# Changing a nanobody against flatworm ENY2

The target is the transcription and mRNA export factor ENY2 from Platyhelminthes, possibly just one domain of it. The site is almost entirely helical, with hydrophobic residues such as W38, I60 and I64 among many charged ones.

Target sequence: MTAQREEVRRRLNDLLTRTGERDKIRAKVEESLKKSNWEEKMKVCCREYIKEKGVDNVSIDDIIMGVTTAARNAVSKEIKAETLQRLTLFMEKHNIDVE

Starting nanobody: QVQLVESGGGLVQPGGSLRLSCVDSRSISGVISSNWYRQAPGKERELVAALIFGTRAVYADSVKGRFTISRDNAKNTVYLQMRDLKPEDTAVYYCNLLIPFLSDDDPWGQGTQVTVSS

Backbone model:
Amino acid sequence: MTAQREEVRRRLNDLLTRTGERDKIRAKVEESLKKSNWEEKMKVCCREYIKEKGVDNVSIDDIIMGVTTAARNAVSKEIKAETLQRLTLFMEKHNIDVE
Amino acid sequence: QVQLVESGGGLVQPGGSLRLSCVDSRSISGVISSNWYRQAPGKERELVAALIFGTRAVYADSVKGRFTISRDNAKNTVYLQMRDLKPEDTAVYYCNLLIPFLSDDDPWGQGTQVTVSS
């Protein structure tokens, strides 16, 4: 199962790159994040996070991990659902098995 | 397609300086951070500098005070200014972009070699 899932992921990534679909999905997500003011919200949130932790008390890896988690959690369910739907349609078009 | 090209490496003496460049051919919208990593022979790749949401720079302890990350939006280029270079800074340096979706499935570039030796 893990080996089969890894092969599907590898094939999907290759197709997304070669067809240009990854770039199209990224562009749509970027547009949606701009409309939601996500970046400005995250700048404030990250300032608070780094201030709370004290930049000298945590590693750069811990900072990036914490910021990444917060940034991904702040993406709306609507944007996540739209992205998933587009990926699913792409996989069906290219006969990539989905679970 | 994201295309990141690293350049600016070279051979320098201890105490020297280099400025690395990372050219991104697309706009950096929706990017959580622009990152510089390095990998010395026989070691794991390590994160040395990050520019979070284009505004906050953070650094690994080993390079604080010596390295500065910055961005030129007009050139879509992220820089790593390295000063007071030491033999332990010898590595291949790589950049990447951290995004919220379709995470880092993009392959690493070839990187740029920095060699610090007397």

Residues are numbered sequentially along each chain, without an antibody numbering scheme. All structures and outcomes here are computed, and none has been checked by experiment.

At the start, the binder's CDR2 and nearby framework cover the target from W38 to V67, CDR1 meets target E30 and W38, and CDR3 reaches target R22, R26, R72 and K80. Each trial is built on, and compared with, the best design so far.

## Trial 1: D to E at position 106

Lengthening this CDR3 acid leaves predicted binding unchanged. The aspartate forms salt bridges with target R22 and R26, while the glutamate keeps only the one to R26. Binder L102 also loses a backbone hydrogen bond, so this charged patch seems to tolerate some rearrangement. The change is not kept.

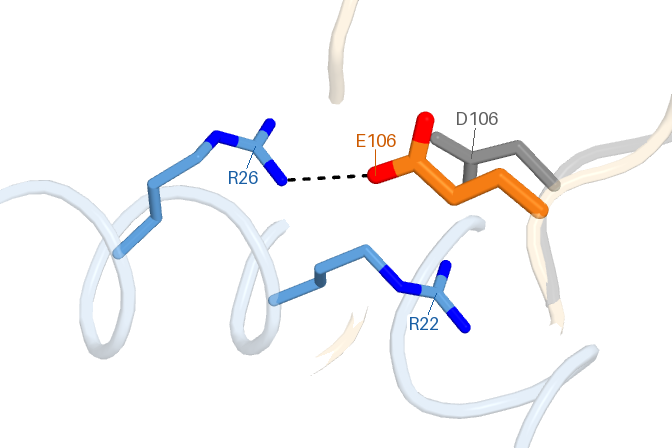
D to E at position 106 beside target R22 and R26, with the old side chain in gray, the new one in orange and target residues in blue. Each close-up shows one of several predicted models, with close polar atoms joined by dashes; only those that persist from model to model count as bonds in the text.

## Trial 2: R to P at position 56, L to Y at position 98

Together these changes are predicted to destabilize the complex. In CDR2, the arginine rests against target I50, whereas proline finds no lasting partner. In CDR3, tyrosine preserves the leucine's contact with target T68 and adds a hydrogen bond to R72. Binder F53 loses target W38 and C46, perhaps because proline distorts CDR2, but either change could be responsible. Both are dropped.

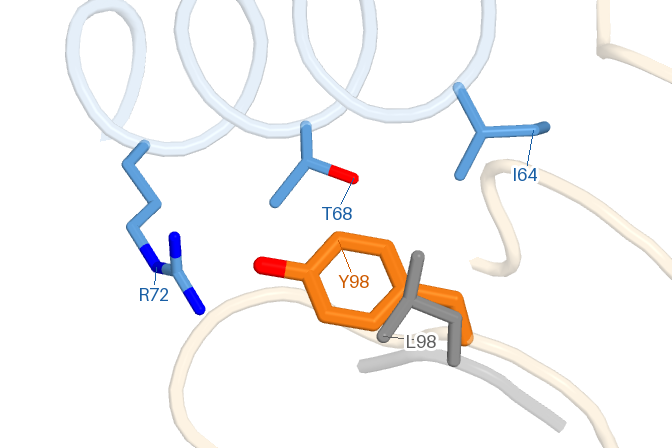
L to Y at position 98, with target I64, T68 and R72.

## Trial 3: T to S at position 55

The calculation is indifferent to this CDR2 change. Threonine leans on target K43, and serine, a methyl group smaller, only grazes it. That contact appears to matter little, and threonine stays.

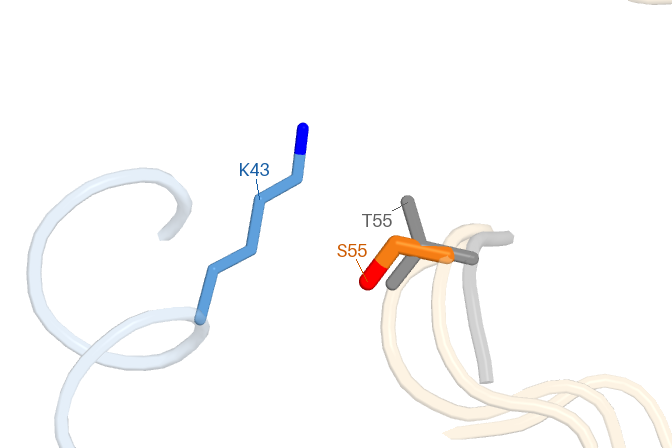
T to S at position 55, next to target K43.

## Trial 4: P to D at position 100, D to N at position 105

This CDR3 pair is strongly disfavored by the calculation and is discarded. Originally, the proline sits against target W38 and hydrogen bonds to R72 through its backbone, while the aspartate touches target N13. The variant cannot be placed reliably, so its contacts are unknown. A charge beside tryptophan is a plausible problem, though the two changes are not separated here.

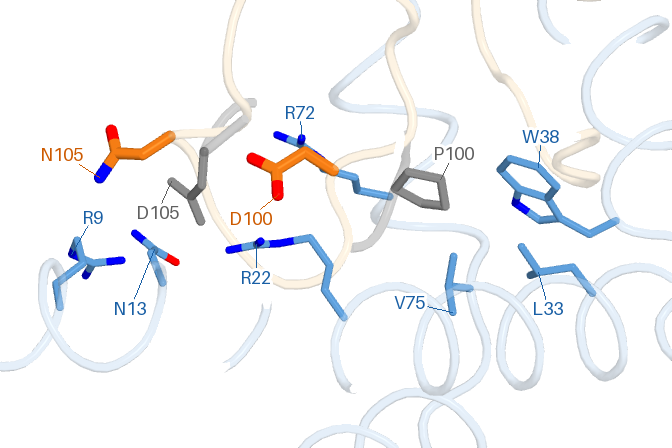
P to D at position 100 and D to N at position 105, overlaid on the earlier pose near target N13, W38 and R72.

## Trial 5: S to N at position 29, R to Y at position 56, Y to M at position 59

Predicted binding holds steady with these three changes. Tyrosine 56 trades the arginine's contact with target I50 for K43, C46 and R47, and hydrogen bonds to the K43 backbone. Asparagine 29 loosens CDR1's contact with target E30, and position 59 stays marginal to target I60. Binder K64 loses its salt bridge to target D56, so gains and losses may cancel. None is kept.

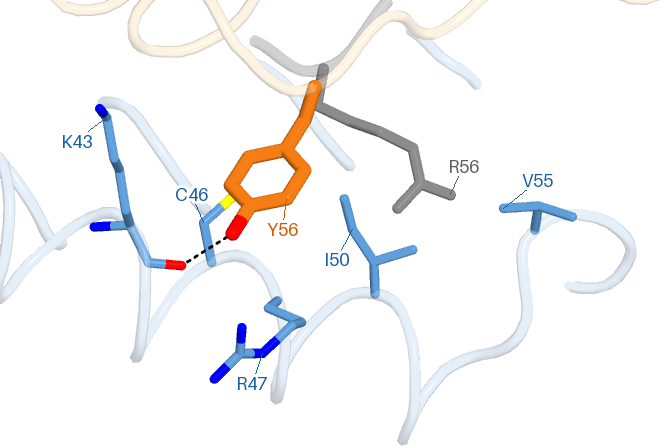
R to Y at position 56, among target K43, C46, R47 and I50.

## Trial 6: G to K at position 30

Adding a lysine to CDR1 is expected neither to help nor to hurt. Glycine only skims target W38 and E39, while lysine reaches E30 and K34 and forms a salt bridge with E39. Exposed ion pairs often gain little over interactions with water, and CDR3 sheds some contacts too. Glycine remains.

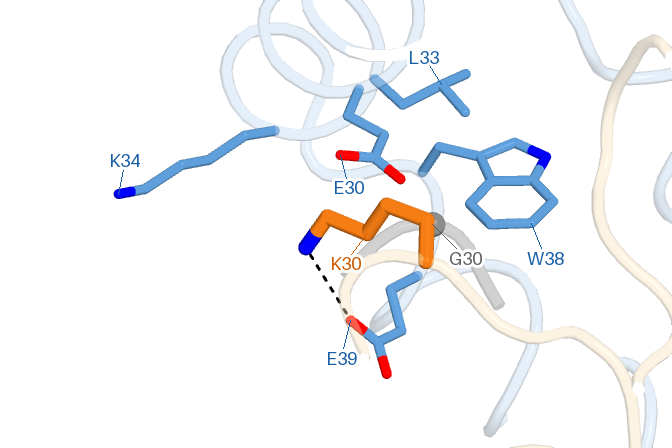
G to K at position 30, with target E30, K34 and E39.

## Trial 7: P to E at position 100

Predicted binding is sharply reduced by this single change. Proline's contacts with target W38 and R72 give way to a model with no dependable placement. An acid here is thus enough to cause a large predicted loss, despite the arginine nearby. Proline probably supplies both a compact nonpolar surface and a constrained backbone, and it stays.

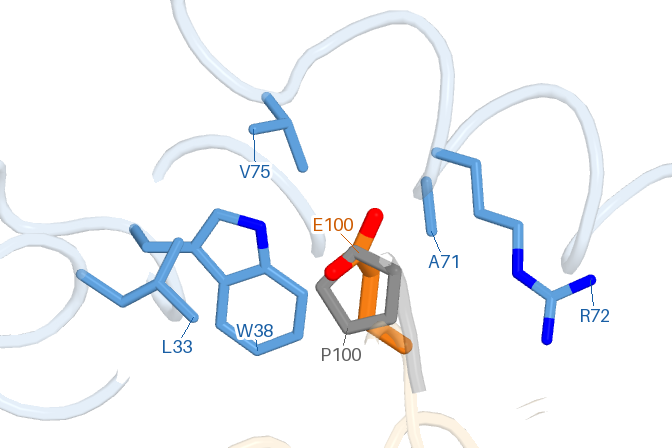
P to E at position 100, near target L33, W38 and R72.

## Trial 8: R to Q at position 56, L to F at position 102

This pair is predicted to stabilize the complex and becomes the best design so far. Glutamine keeps the contact with target I50 while removing a positive charge near target K43 and R47. Phenylalanine retains target R22 and I25 but lacks the leucine's L87 contact and backbone hydrogen bond to R26. Binder P100 gains target L33 and loses its hydrogen bond to R72. Less repulsion or a better fit of the ring could contribute, but the contacts do not settle it.

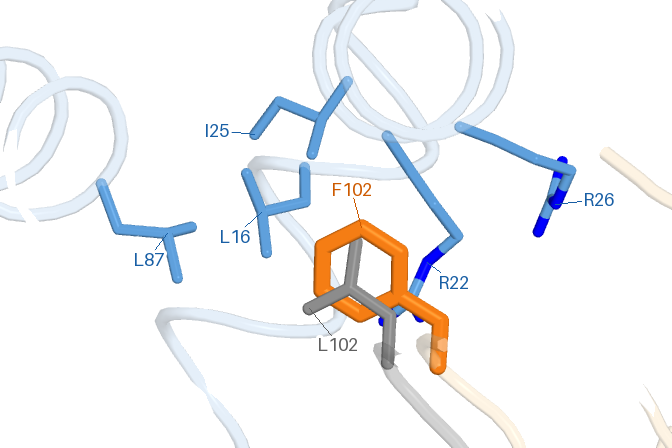
L to F at position 102, with target R22, I25, R26 and L87.

## Trial 9: P to F at position 100, S to D at position 103

These CDR3 changes are expected to hurt considerably. Phenylalanine extends proline's contacts with target L33 and W38 to V29, R72 and V75. Aspartate makes a salt bridge with target R72, which serine hardly reaches. Those gains do not explain the outcome. Binder I32 loses target W38, hinting that the larger ring displaces its neighbors, and the loop also loses proline's rigidity. Neither change is kept.

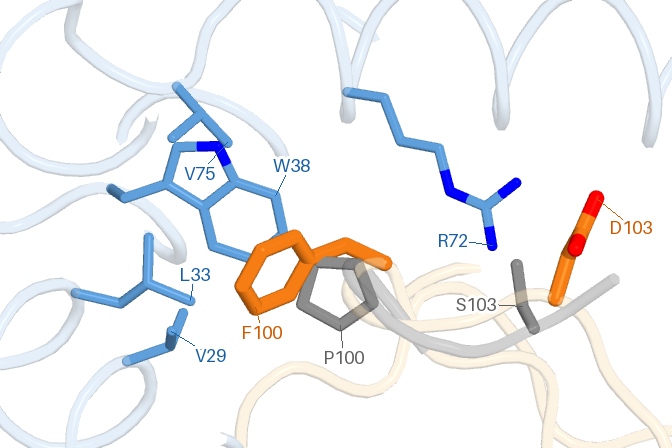
P to F at position 100 and S to D at position 103, with target L33, W38, R72 and V75.

## Trial 10: I to M at position 52

Methionine in CDR2 makes no appreciable difference to predicted binding. It retains isoleucine's contacts with target C46, I64 and V67 and adds I63. This hydrophobic patch seems adequately covered by either side chain, and isoleucine stays.

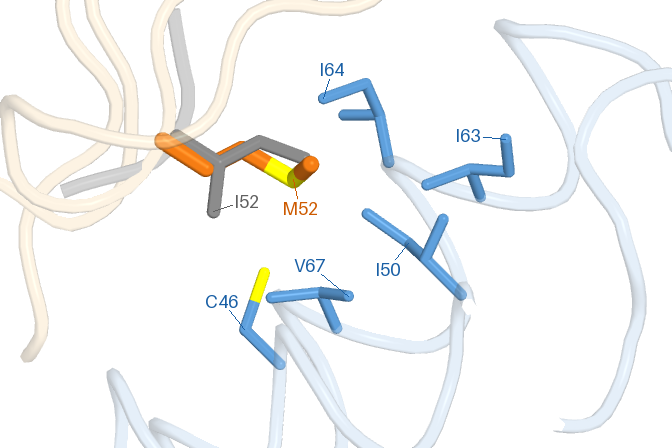
I to M at position 52, against target C46, I63, I64 and V67.

## Trial 11: T to E at position 55, I to L at position 99, S to P at position 103

The calculation favors this combination, and all three changes carry forward. Glutamate turns a faint contact with target K43 into a closer one and forms a salt bridge with R47. Leucine preserves the backbone hydrogen bond to target R72. Where serine only brushes R72, proline lies against target R22, I25 and R26, with a backbone hydrogen bond to R22. It may hold CDR3 against that helix, although no change can take sole credit.

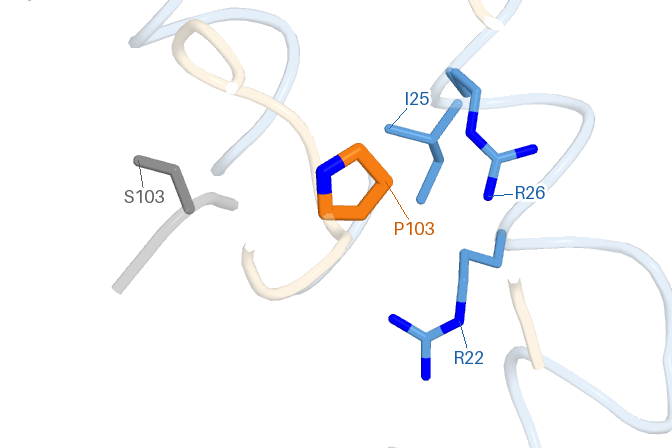
S to P at position 103, with the old binder overlaid on the new pose beside target R22, I25 and R26.

## Trial 12: E to K at position 55, L to M at position 99, P to W at position 100

Together these are predicted to destabilize the complex greatly, and all are dropped. Lysine gives up the salt bridge to target R47 and brings positive charge to a basic patch. Methionine loses the backbone hydrogen bond to target R72. Tryptophan adds target V29 and V75 to proline's L33 and W38. Blame cannot be assigned, but a bigger residue at 100 again accompanies a large predicted loss.

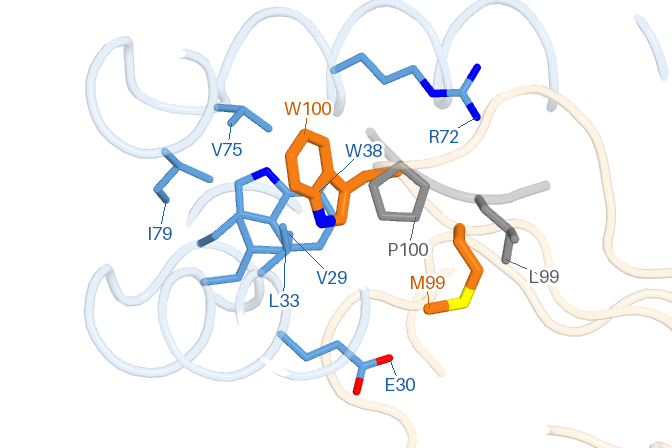
P to W at position 100 and L to M at position 99, with target V29, L33, W38 and R72.

## Trial 13: I to V at position 52

With valine, predicted binding is essentially the same. Isoleucine now contacts target C46 and I64, while valine contacts C46, I50 and V67. As with methionine, the patch appears to accommodate different aliphatic shapes. The change is not kept.

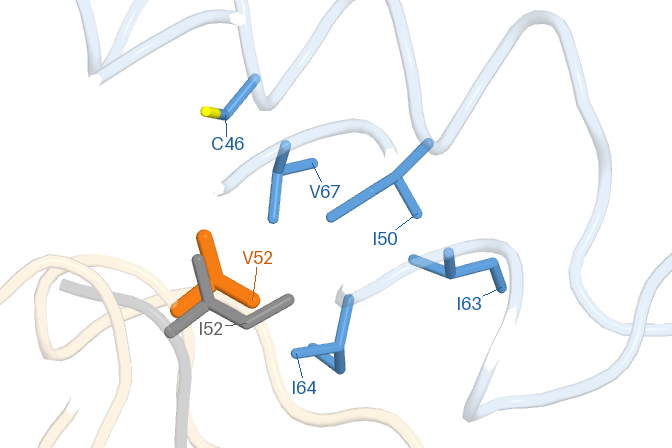
I to V at position 52, with target C46, I50, I64 and V67.

## Trial 14: R to K at position 26

This CDR1 change is expected to help, giving a new best design so far. The binder's arginine forms a salt bridge with target D23 but also sits close to the target's own R26. Lysine keeps the bridge without that close approach of like charges, and binder I28 gains contact with target R26. Reduced repulsion is a likely explanation.

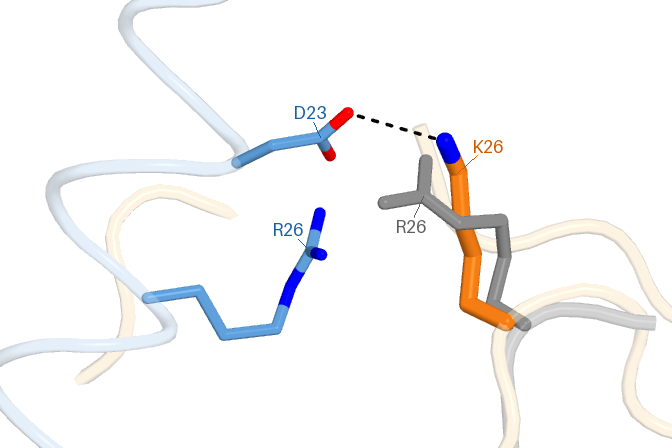
R to K at binder position 26, beside target D23 and R26.

## Trial 15: I to M at position 52, Q to I at position 56

The calculation shows no real preference for this CDR2 pair. Methionine adds target I63 and V67 to C46 and I64. Isoleucine 56 contacts target K43, C46 and R47 in place of glutamine's I50. Extra nonpolar contact here brings no predicted benefit, so neither is kept.

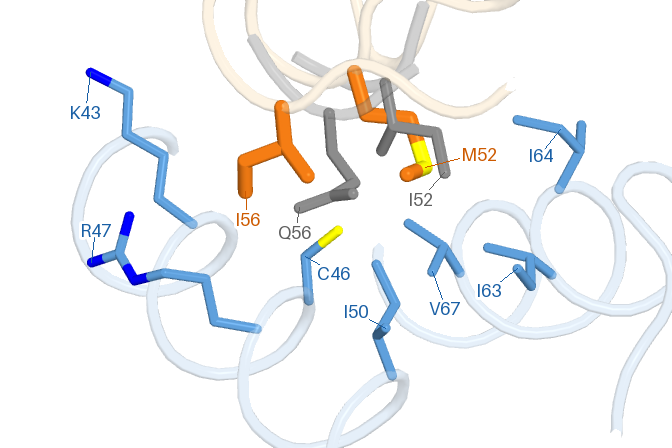
I to M at position 52 and Q to I at position 56, with target K43, C46, R47, I50 and I64.

## Trial 16: E to T at position 55

Restoring threonine leaves predicted binding about level. The salt bridge to target R47 disappears and contact with K43 fades, while binder F53 regains target C46 and A71. The bridge looks dispensable, suggesting that the gain in trial 11 owes more to the CDR3 changes. Glutamate is retained.

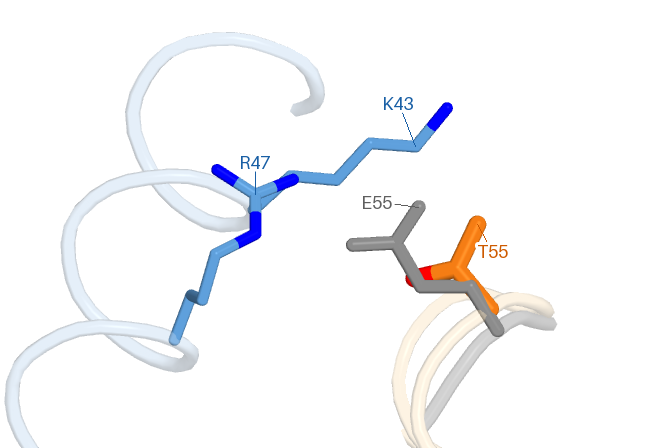
E to T at position 55, with target K43 and R47.

## Trial 17: L to I at position 99, F to L at position 102

Predicted binding is reduced by these two reversions, and neither is kept. Position 99 hydrogen bonds to target R72 through its backbone either way. Phenylalanine 102, by now resting on target R26, V29 and E30, gives way to a leucine with no consistent contact. Binder F101 loses target V75 and L84, and binder P103 loses its hydrogen bond to target R22. This suggests that the ring helps seat the loop, though it is not tested alone.

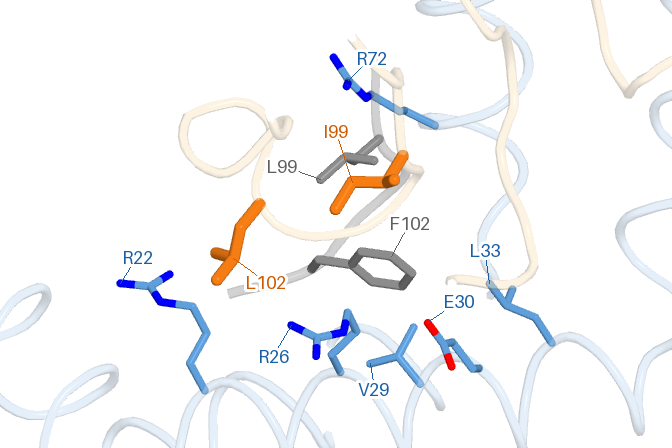
F to L at position 102 and L to I at position 99, with target R26, V29, E30 and R72.

## The resulting design

The best design overall comes from trial 14. It carries R to K at position 26, T to E at 55, R to Q at 56, I to L at 99, L to F at 102 and S to P at 103. Its predicted binding is greatly improved over the start, and its interface is modelled with confidence.

Final sequence: QVQLVESGGGLVQPGGSLRLSCVDSKSISGVISSNWYRQAPGKERELVAALIFGEQAVYADSVKGRFTISRDNAKNTVYLQMRDLKPEDTAVYYCNLLLPFFPDDDPWGQGTQVTVSS

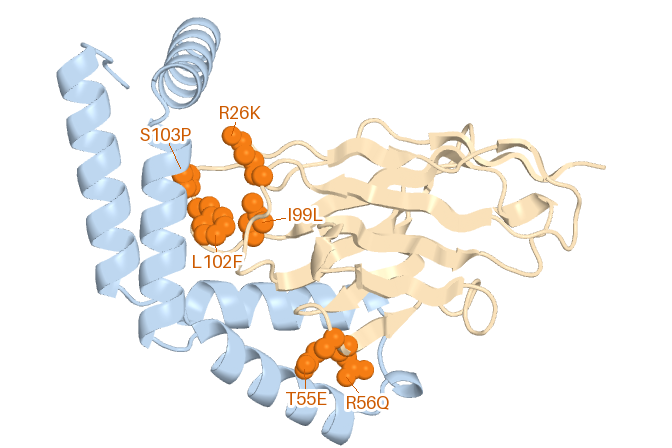
The final complex, with the target in pale blue, the binder in pale orange and side chains that differ from the start as orange spheres.

## What this target wants from a binder

The predictions favor a compact, largely nonpolar CDR3 core. Binder P100 fits against target L33 and W38, F101 meets target V75, K80, T83 and L84, and an aromatic at 102 with proline at 103 lines the helix from target R22 to E30. Position 99 contributes a backbone hydrogen bond to target R72, while binder D104 and D106 pair with target R26 and R72.

Binder I32, L47, A50, I52, F53 and V58 provide further hydrophobic cover, although of these only position 52 is varied. It accepts isoleucine, valine or methionine. Position 55 tolerates small polar or acidic residues, and 56 takes several kinds of side chain. At binder position 26, the calculation prefers lysine to arginine for pairing with target D23.

Above all, the predictions argue against replacing P100: every acidic or aromatic replacement comes with a large loss, though only glutamate is tested alone. Proline at 56 with tyrosine at 98 is also disfavored. Added contacts or salt bridges do not by themselves mean better predicted binding.